# Fitting a nanobody to a DUF1150 domain-containing protein

An exposed strand edge poses a double chemical problem: its backbone needs precisely placed hydrogen-bond partners, while the side chains around it need a complementary surface. At this site on a DUF1150 domain-containing protein from Pseudomonadota, that surface was largely aliphatic, with glutamates and a histidine nearby. All structures and binding effects here were predicted by a model, with no experimental measurement.

Target sequence: MLNDENTPRFDAEPIVYIRHLGADEVQDLVPANALEGIGRPEDLFIVSSADGQQLAIVEGRDAAFAAARLHDLTPVSVH

Starting nanobody: EVQLVESGGGLVQPGGSLRLSCAASGFTSGIYAMAWFRQAPGKEREFVAESRRGGSTDYGASVVGRFTMSRDDSKNTVYLQMNSLRAEDTAVYYCAARLSIIMLGEYDYWGQGTLVTVSS

The predicted pose of the binder on its target:
Amino acid sequence: MLNDENTPRFDAEPIVYIRHLGADEVQDLVPANALEGIGRPEDLFIVSSADGQQLAIVEGRDAAFAAARLHDLTPVSVH
Amino acid sequence: EVQLVESGGGLVQPGGSLRLSCAASGFTSGIYAMAWFRQAPGKEREFVAESRRGGSTDYGASVVGRFTMSRDDSKNTVYLQMNSLRAEDTAVYYCAARLSIIMLGEYDYWGQGTLVTVSS
């Protein structure tokens, strides 16, 4: 989000929610070929938009936060 | 932060071969996948190949059977072996990396690109 005269000013960047995936959710949401090479399948996090759309699944909480911030999103942990 | 540096581009004749490298440095432990893209003048960026942890690899339809991507995890480096090159393979080739196992839409990191020219 750029702060210039032609862009609406915001006090906050778009928020995304980061939460841990349970074992049943991993089986339902993650294709088997994506699980190849995953060291800790119990350590997967989902990144969701404020309106509930699933944007990404990332191994590791810190990596999920980093990925969101690299795309100018504001990550918030949820349970 | 991650930095990606491509190398190996150059001038090659049709039917020839070339091998590209992309070395990743910095905080590379979170990288799940590395990929190659290319962009020819006046065209949109095109997916070439992606290699994921665990060894799975996907190829773009225009290059399948001619290009082979490989990965050396100990060096955080990926390679693109390009065989049977054609004039339409002329492009700037970019390396990209993503942290996600399911993608946020765009890759997280991009290199500066290496030019490949296929010409007589």
């Amino acid at each position: 989000m750029l702060n210039d005269e032609n862009t609406p000013r915001f006090d906050a960047e778009p928020i995304v929610y980061i939460r841990h995936l349970g074992a049943d959710e991993v089986q339902d949401l993650v294709p088997a070929n994506a699980l190849e090479g995953i060291g800790r399948p119990e350590d997967l996090f989902i990144v969701s938009s404020a309106d509930g759309q699933q944007l990404a699944i990332v191994e590791g909480r810190d990596a999920a936060f980093a990925a969101a911030r690299l795309h100018d999103l504001t990550p918030v942990s949820v349970h | 932060e991650v930095q990606l540096v491509e190398s190996g581009g150059g001038l090659v004749q049709p039917g020839g071969s070339l091998r590209l490298s992309c070395a990743a440095s910095g905080f590379t432990s979170g990288i799940y996948a590395m990929a190659w893209f290319r962009q020819a003048p006046g065209k949109e960026r095109e997916f070439v190949a992606e290699s994921r942890r665990g060894g799975s690899t996907d190829y773009g339809a225009s290059v399948v059977g001619r290009f082979t991507m490989s990965r050396d995890d100990s060096k955080n480096t990926v390679y693109l072996q390009m065989n049977s090159l054609r004039a339409e393979d002329t492009a700037v080739y970019y390396c990209a990396a993503r942290l996600s196992i399911i993608m946020l839409g765009e890759y997280d990191y991009w290199g500066q690109g290496t030019l490949v020219t296929v010409s007589s």

Numbering runs sequentially along each chain, without an antibody scheme. Initially, CDR3 residues Ile101 and Ile102 paired with the backbone of target Ile57, with further contacts coming from all three CDRs. Each candidate was built on the baseline, the best design up to that point.

## 1. Tyr32Leu + Gly54Tyr

Predicted affinity was much lower with Tyr32Leu + Gly54Tyr. In CDR1, Tyr32 had hydrogen-bonded to the backbone of target Ala34 and packed against Ile38. Leucine cannot make that bond, and tyrosine at CDR2 position 54 may have crowded target Glu36 and Gly37. No reliable pose emerged to distinguish these explanations.

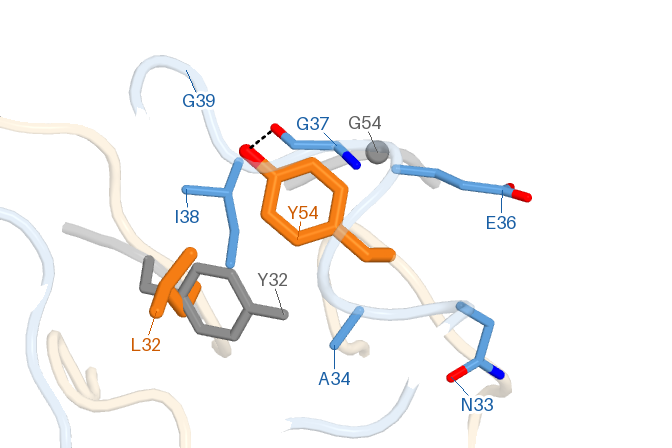
Tyr32Leu + Gly54Tyr near target Ala34, Glu36 and Ile38, with old side chains gray, new ones orange and target residues blue. Dashes in these pictures mark polar contacts in a single prediction; some don't hold up in repeat predictions, and the text doesn't count them.

## 2. Tyr32Leu + Ile102Leu + Asp108Met

Tyr32Leu + Ile102Leu + Asp108Met gave far lower predicted affinity and an uncertain binding mode. It removed the side chains that hydrogen-bonded to target Ala34 (Tyr32) and His71 (Asp108), and reshaped the one against Ile57. Any of these could have contributed.

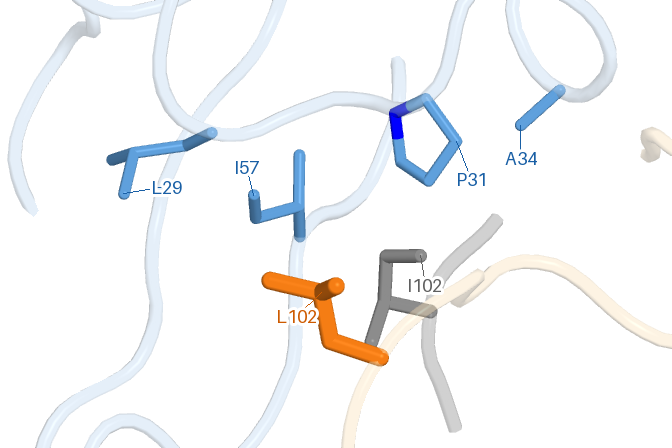
Ile102Leu beside target Pro31 and Ile57.

## 3. Arg53Ile + Ser100Arg + Ile101Gln

With Arg53Ile + Ser100Arg + Ile101Gln, predicted affinity fell sharply, and the complex could not be modelled reliably. Isoleucine could not keep Arg53's salt bridge to target Glu59. Glutamine put a polar amide where Ile101 had met target Ile38, Leu44 and Ile57, probably a poor match for those greasy neighbors.

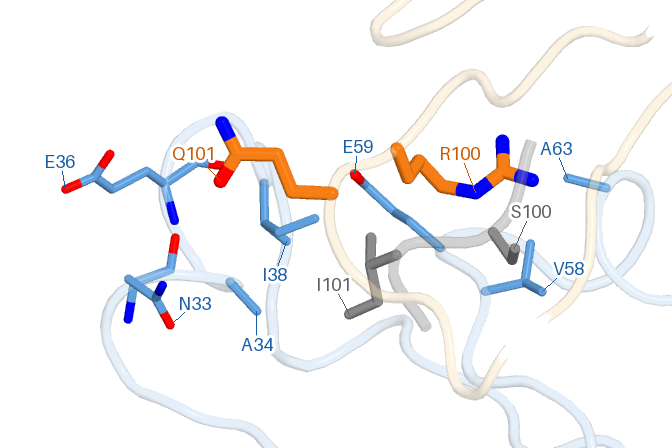
Ser100Arg + Ile101Gln with target Ile38, Val58 and Glu59.

## 4. Ser56Arg + Leu104Phe

Predicted affinity was higher with Ser56Arg + Leu104Phe, which became the baseline. Leu104 had rested against target Leu55; phenylalanine spread across Gln54, Leu55 and Ala56 and made a backbone hydrogen bond with Leu55. In CDR2, Arg56 gave up serine's hydrogen bond to target Glu36 and only grazed Asn33. The broader aromatic surface was a plausible source of the gain, though neither substitution was tested alone.

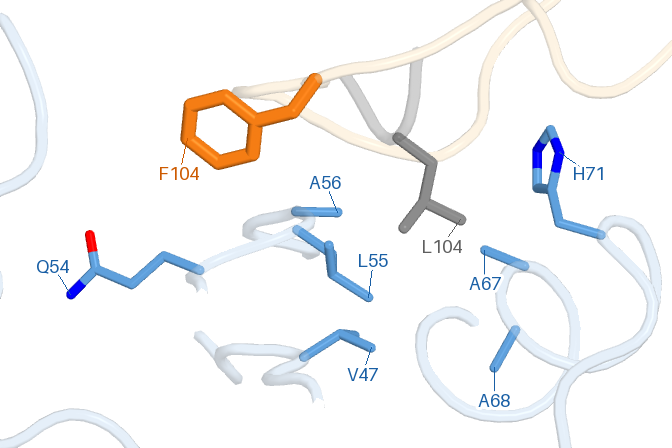
Leu104Phe among target Val47, Gln54, Leu55 and Ala56.

## 5. Leu99Thr + Tyr107Leu

Leu99Thr + Tyr107Leu lowered predicted affinity. Tyr107 had hardly reached target His71, whereas leucine packed against Val47, Leu55 and His71, with a backbone-mediated hydrogen bond to the histidine. However, the smaller, polar Thr99 loosened contact with target Ala67, and binder Asp108 lost its hold on Leu70 and His71. Those losses apparently outweighed the new contacts, including some gained elsewhere.

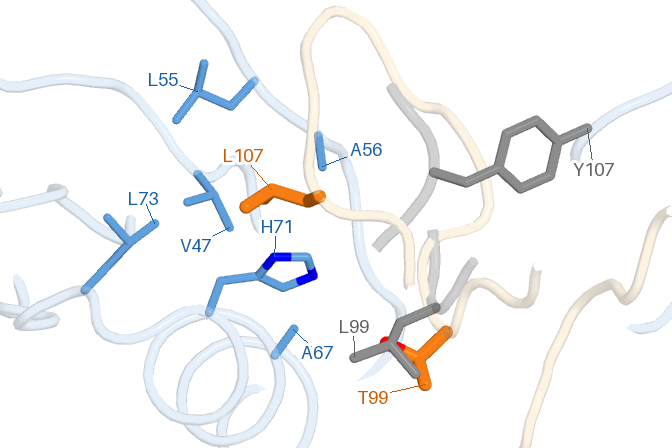
Leu99Thr + Tyr107Leu near target Leu55, Ala67 and His71, with the old binder laid onto the new pose.

## 6. Tyr109Met

Tyr109Met raised predicted affinity and was carried forward. Tyrosine had packed against target Leu70, which methionine only brushed in this model, while binder Asp108 gained packing against His71. A flexible side chain may have let its neighbor settle better against the helix.

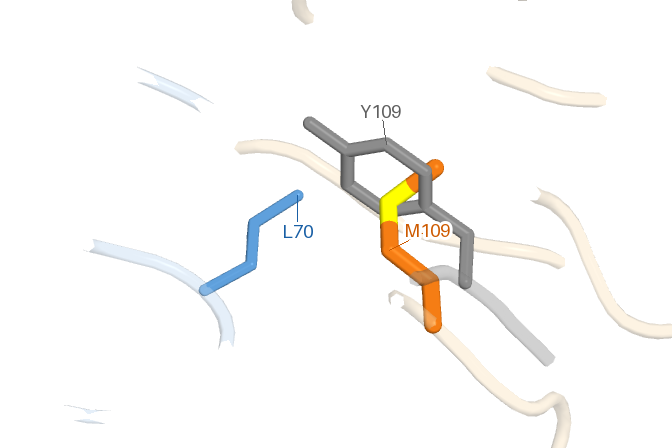
Tyr109Met next to target Leu70.

## 7. Ile102Leu

On its own, Ile102Leu made predicted affinity much lower. Leucine kept the backbone hydrogen bond and packing with target Ile57 and even added Pro31, so the contacts did not explain the drop. One possibility is that beta-branched isoleucine better supported the extended backbone needed for strand pairing.

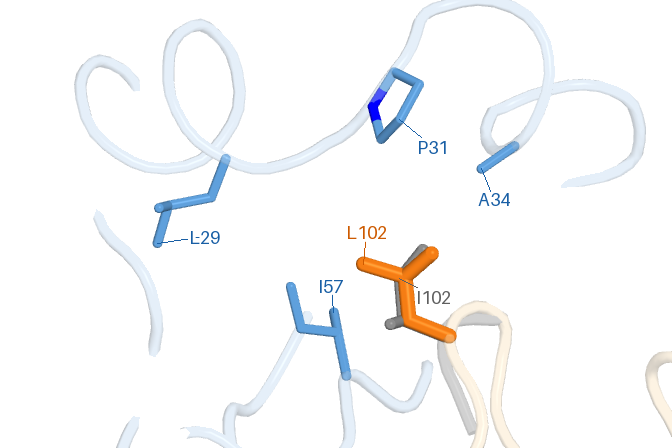
Ile102Leu with target Leu29, Pro31, Ala34 and Ile57.

## 8. Tyr32Phe + Ile102Leu + Phe104Thr

Predicted affinity was far lower for Tyr32Phe + Ile102Leu + Phe104Thr. In the current baseline, Phe104 bridged target strand residues Val47, Leu55 and Ala56 and helix residues Ala67 and His71; threonine merely skimmed Leu55. Phe32 lost the hydrogen bond to target Ala34, and Leu102 lost the backbone bond to Ile57, although binder Ser100 gained a bond there. Since Ile102Leu was costly alone, the others' share remained unclear.

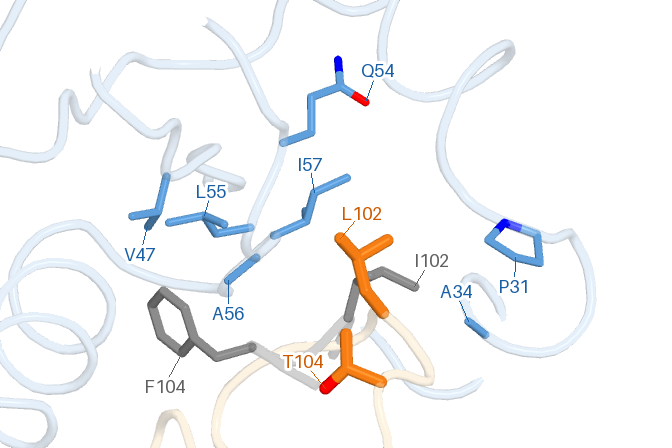
Ile102Leu + Phe104Thr beside target Pro31, Leu55 and Ile57.

## 9. Ser100Val + Ile101Tyr + Phe104Ile

Ser100Val + Ile101Tyr + Phe104Ile sent predicted affinity much lower, leaving no dependable pose. Tyrosine may have been too large for Ile101's place among target Ile38, Leu44 and Ile57. At the same time, position 104 lost the ring that spanned strand and helix.

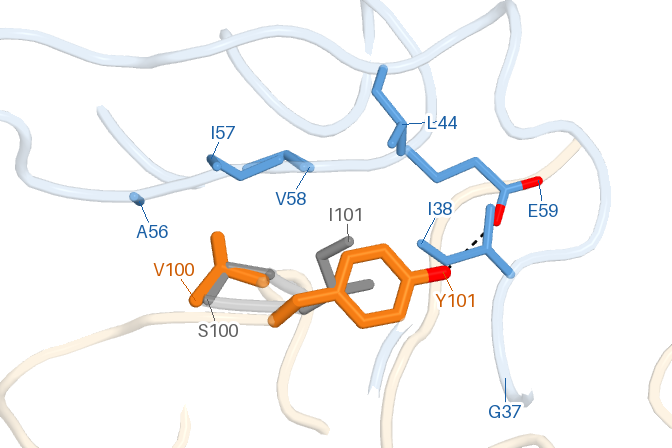
Ser100Val + Ile101Tyr near target Ile38, Leu44 and Ile57.

## 10. Arg53Tyr + Phe104Ile

A large fall in predicted affinity followed Arg53Tyr + Phe104Ile. Neutral tyrosine could not replace the charge pairing with target Glu59, and isoleucine offered less reach than phenylalanine. Both explanations were inferences from the baseline, because this candidate's placement was uncertain.

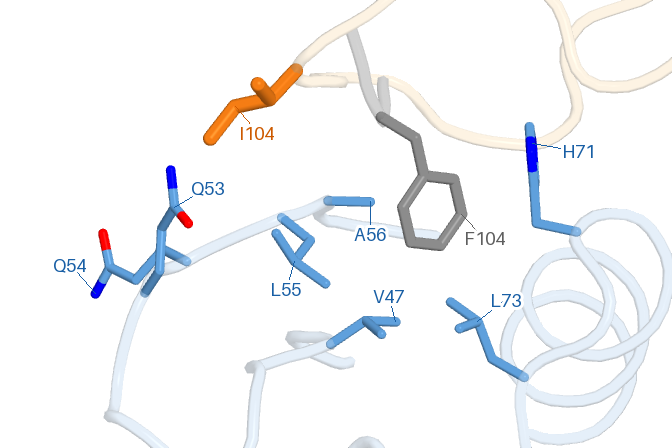
Phe104Ile with target Val47, Leu55 and His71.

## 11. Phe27Asp + Met103Pro + Gly105Ala

Phe27Asp + Met103Pro + Gly105Ala gave higher predicted affinity, and all three were kept. Contacts offered no explanation: positions 27 and 105 had no persistent target partner before or after, position 103 stayed at the fringe of target Leu55 and Ala56, and binder Asp108 lost its packing against His71. Proline and alanine restrict backbone motion, so they may have steadied the loop around Phe104, but a contribution from Asp27 could not be excluded.

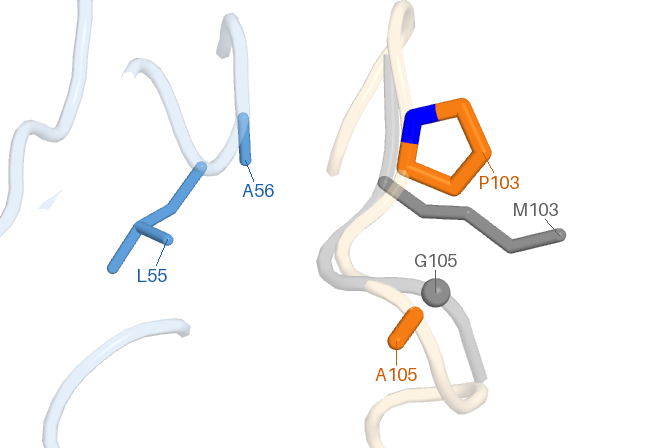
Met103Pro + Gly105Ala beside target Leu55 and Ala56.

## 12. Ser100Pro + Ile101Arg + Glu106Val

For Ser100Pro + Ile101Arg + Glu106Val, predicted affinity was far lower and the pose unresolved. Arginine brought a charge to the position that had packed against target Leu44 and Ile57. Proline immediately before it could also have distorted the strand pairing.

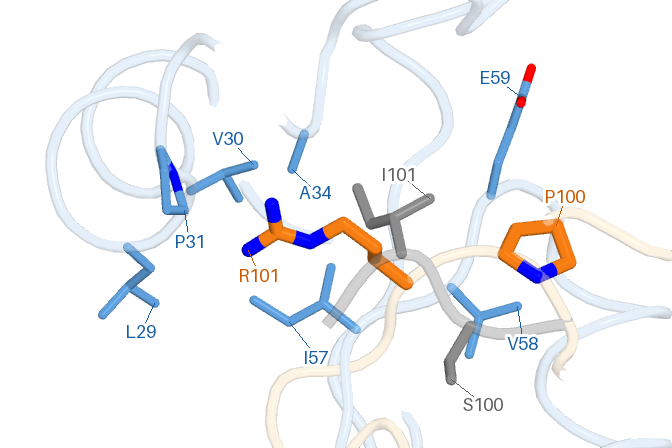
Ser100Pro + Ile101Arg near target Pro31, Ile57 and Val58, with the variant laid onto the earlier design's pose.

## 13. Ile101Trp + Phe104Asn

Ile101Trp + Phe104Asn greatly lowered predicted affinity, with no trustworthy complex to inspect. Tryptophan may have overfilled the space by target Leu44 and Ile57, while small, polar asparagine probably could not cover Phe104's hydrophobic patch.

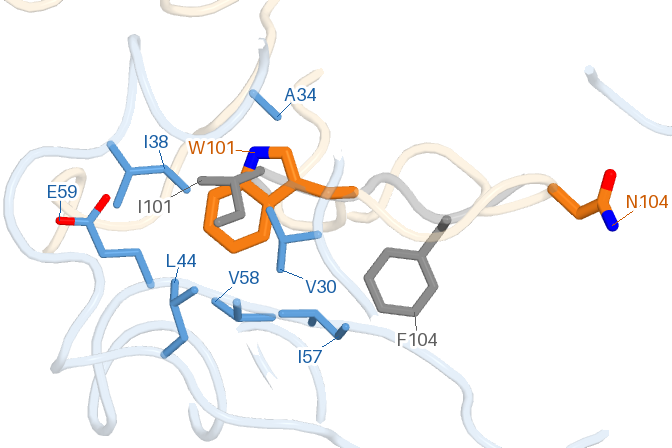
Ile101Trp + Phe104Asn with target Ile38, Leu44 and Ile57.

## 14. Leu99Ile + Ser100Ile + Asp108Gln

Predicted affinity dropped steeply with Leu99Ile + Ser100Ile + Asp108Gln, and the binder could not be placed with confidence. Leu99 had lain against target Ala66 and Ala67, and Asp108 against Leu70, with a hydrogen bond to His71. Altered branching and loss of the carboxylate might have disturbed those helix contacts, while extra bulk at position 100 might have crowded the target strand.

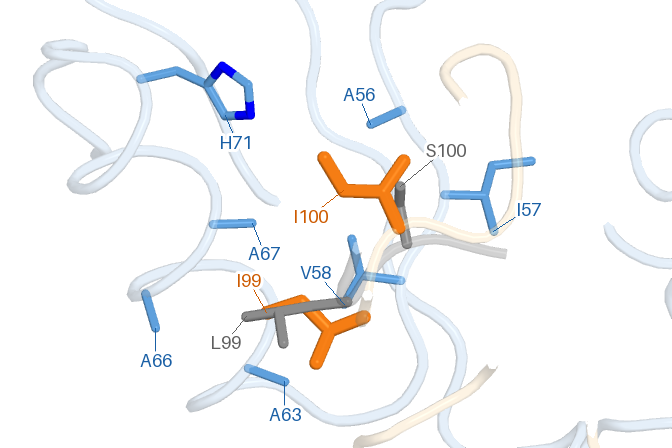
Leu99Ile + Ser100Ile near target Val58, Ala66 and Ala67.

## 15. Tyr32Arg + Arg52Val + Asp108Lys

Tyr32Arg + Arg52Val + Asp108Lys had much lower predicted affinity and no convincing pose. Arg52 had made only glancing contact with target Asn33 and Ala34. The other substitutions replaced the hydrogen-bond partners of target Ala34 and His71 with long cations, which probably fitted poorly.

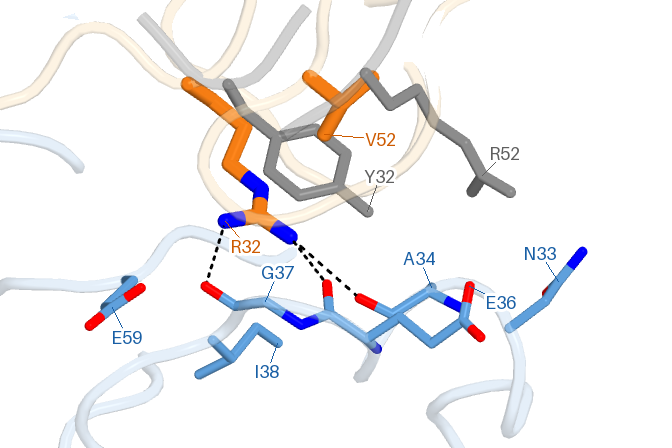
Tyr32Arg + Arg52Val beside target Asn33, Ala34 and Ile38.

## 16. Phe104Ile

With Phe104Ile alone, predicted affinity was far lower. Isoleucine packed against target Leu55 and Ala56 and formed a backbone hydrogen bond with Leu55, but no longer reached Val47, Ala67 or His71. This suggested that hydrophobicity was insufficient without the ring's size and shape.

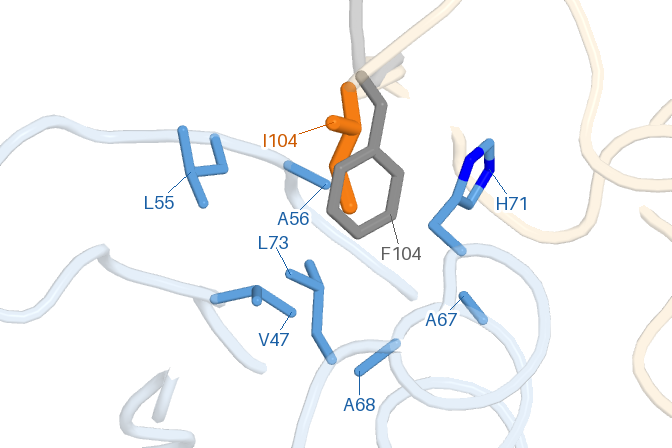
Phe104Ile among target Val47, Leu55, Ala67 and His71.

## 17. Arg56Gly + Phe104Ile + Ala105Gly

The combination Arg56Gly + Phe104Ile + Ala105Gly left predicted affinity much lower. Ile104 stayed along target Gln54, Leu55 and Ala56, short of the helix, and neither glycine made lasting target contact. The glycines may have loosened their loops, but Phe104Ile had already caused a large loss without them.

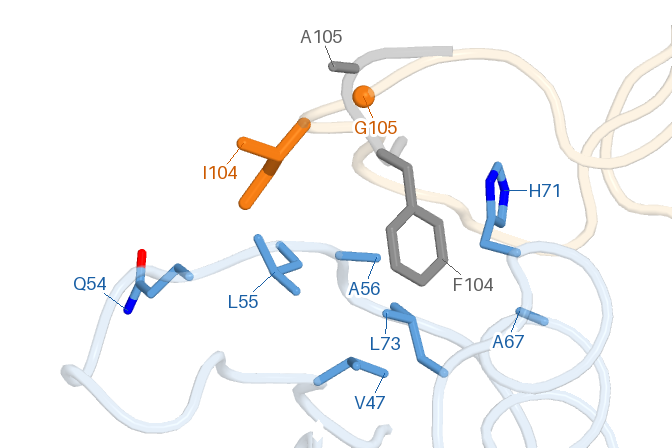
Phe104Ile + Ala105Gly with target Gln54, Leu55 and Ala56.

## 18. Tyr32Phe + Phe104Leu

Tyr32Phe + Phe104Leu produced far lower predicted affinity. Phe32 still packed against target Ile38 but lacked the hydroxyl for bonding to Ala34. Leucine, the original residue at 104, contacted target Gln54 and Leu55 and missed the helix, as isoleucine had. The two costs could not be separated.

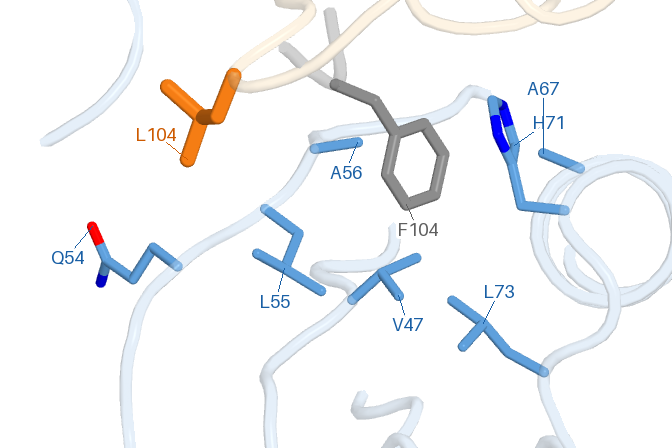
Phe104Leu near target Gln54, Leu55, Ala67 and His71.

## The best design and what the target favors

Candidate 11 was the best overall, with much higher predicted affinity than the start and a confidently modelled interface. It carried Phe27Asp + Ser56Arg + Met103Pro + Leu104Phe + Gly105Ala + Tyr109Met.

Final sequence: EVQLVESGGGLVQPGGSLRLSCAASGDTSGIYAMAWFRQAPGKEREFVAESRRGGRTDYGASVVGRFTMSRDDSKNTVYLQMNSLRAEDTAVYYCAARLSIIPFAEYDMWGQGTLVTVSS

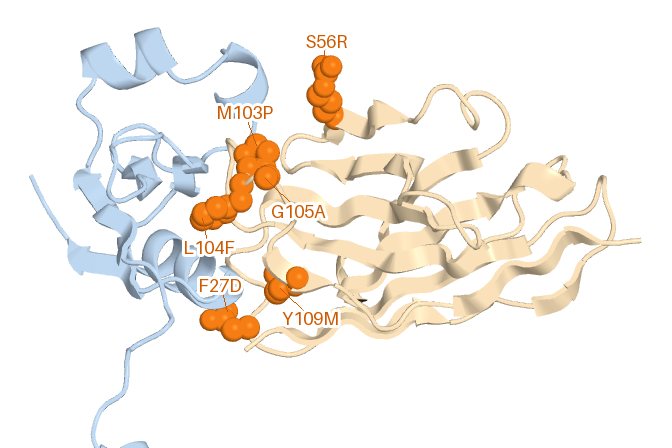
The whole final complex, with the target pale blue, the binder pale orange and side chains that differ from the start as orange spheres.

The predictions favored a CDR3 that paired with the backbone of target Ile57 through isoleucines at 101 and 102, whose side chains also met target Leu44 and Pro31, respectively. They favored phenylalanine at 104, reaching from the target's strands to Ala67 and His71, and methionine over tyrosine at 109, beside target Leu70. Single substitutions supported the preferences at 102, 104 and 109.

Evidence for the surrounding contacts came only from combined substitutions. The favored design kept Tyr32's hydroxyl for target Ala34, Arg53's positive charge for Glu59, Leu99's aliphatic surface for Ala66 and Ala67, and Asp108's carboxylate for His71.

On these predictions, the choices to avoid were leucine at 102, smaller nonaromatic residues at 104 and, less certainly, polar or bulky residues at 101 or the loss of the polar partners at 32, 53 and 108.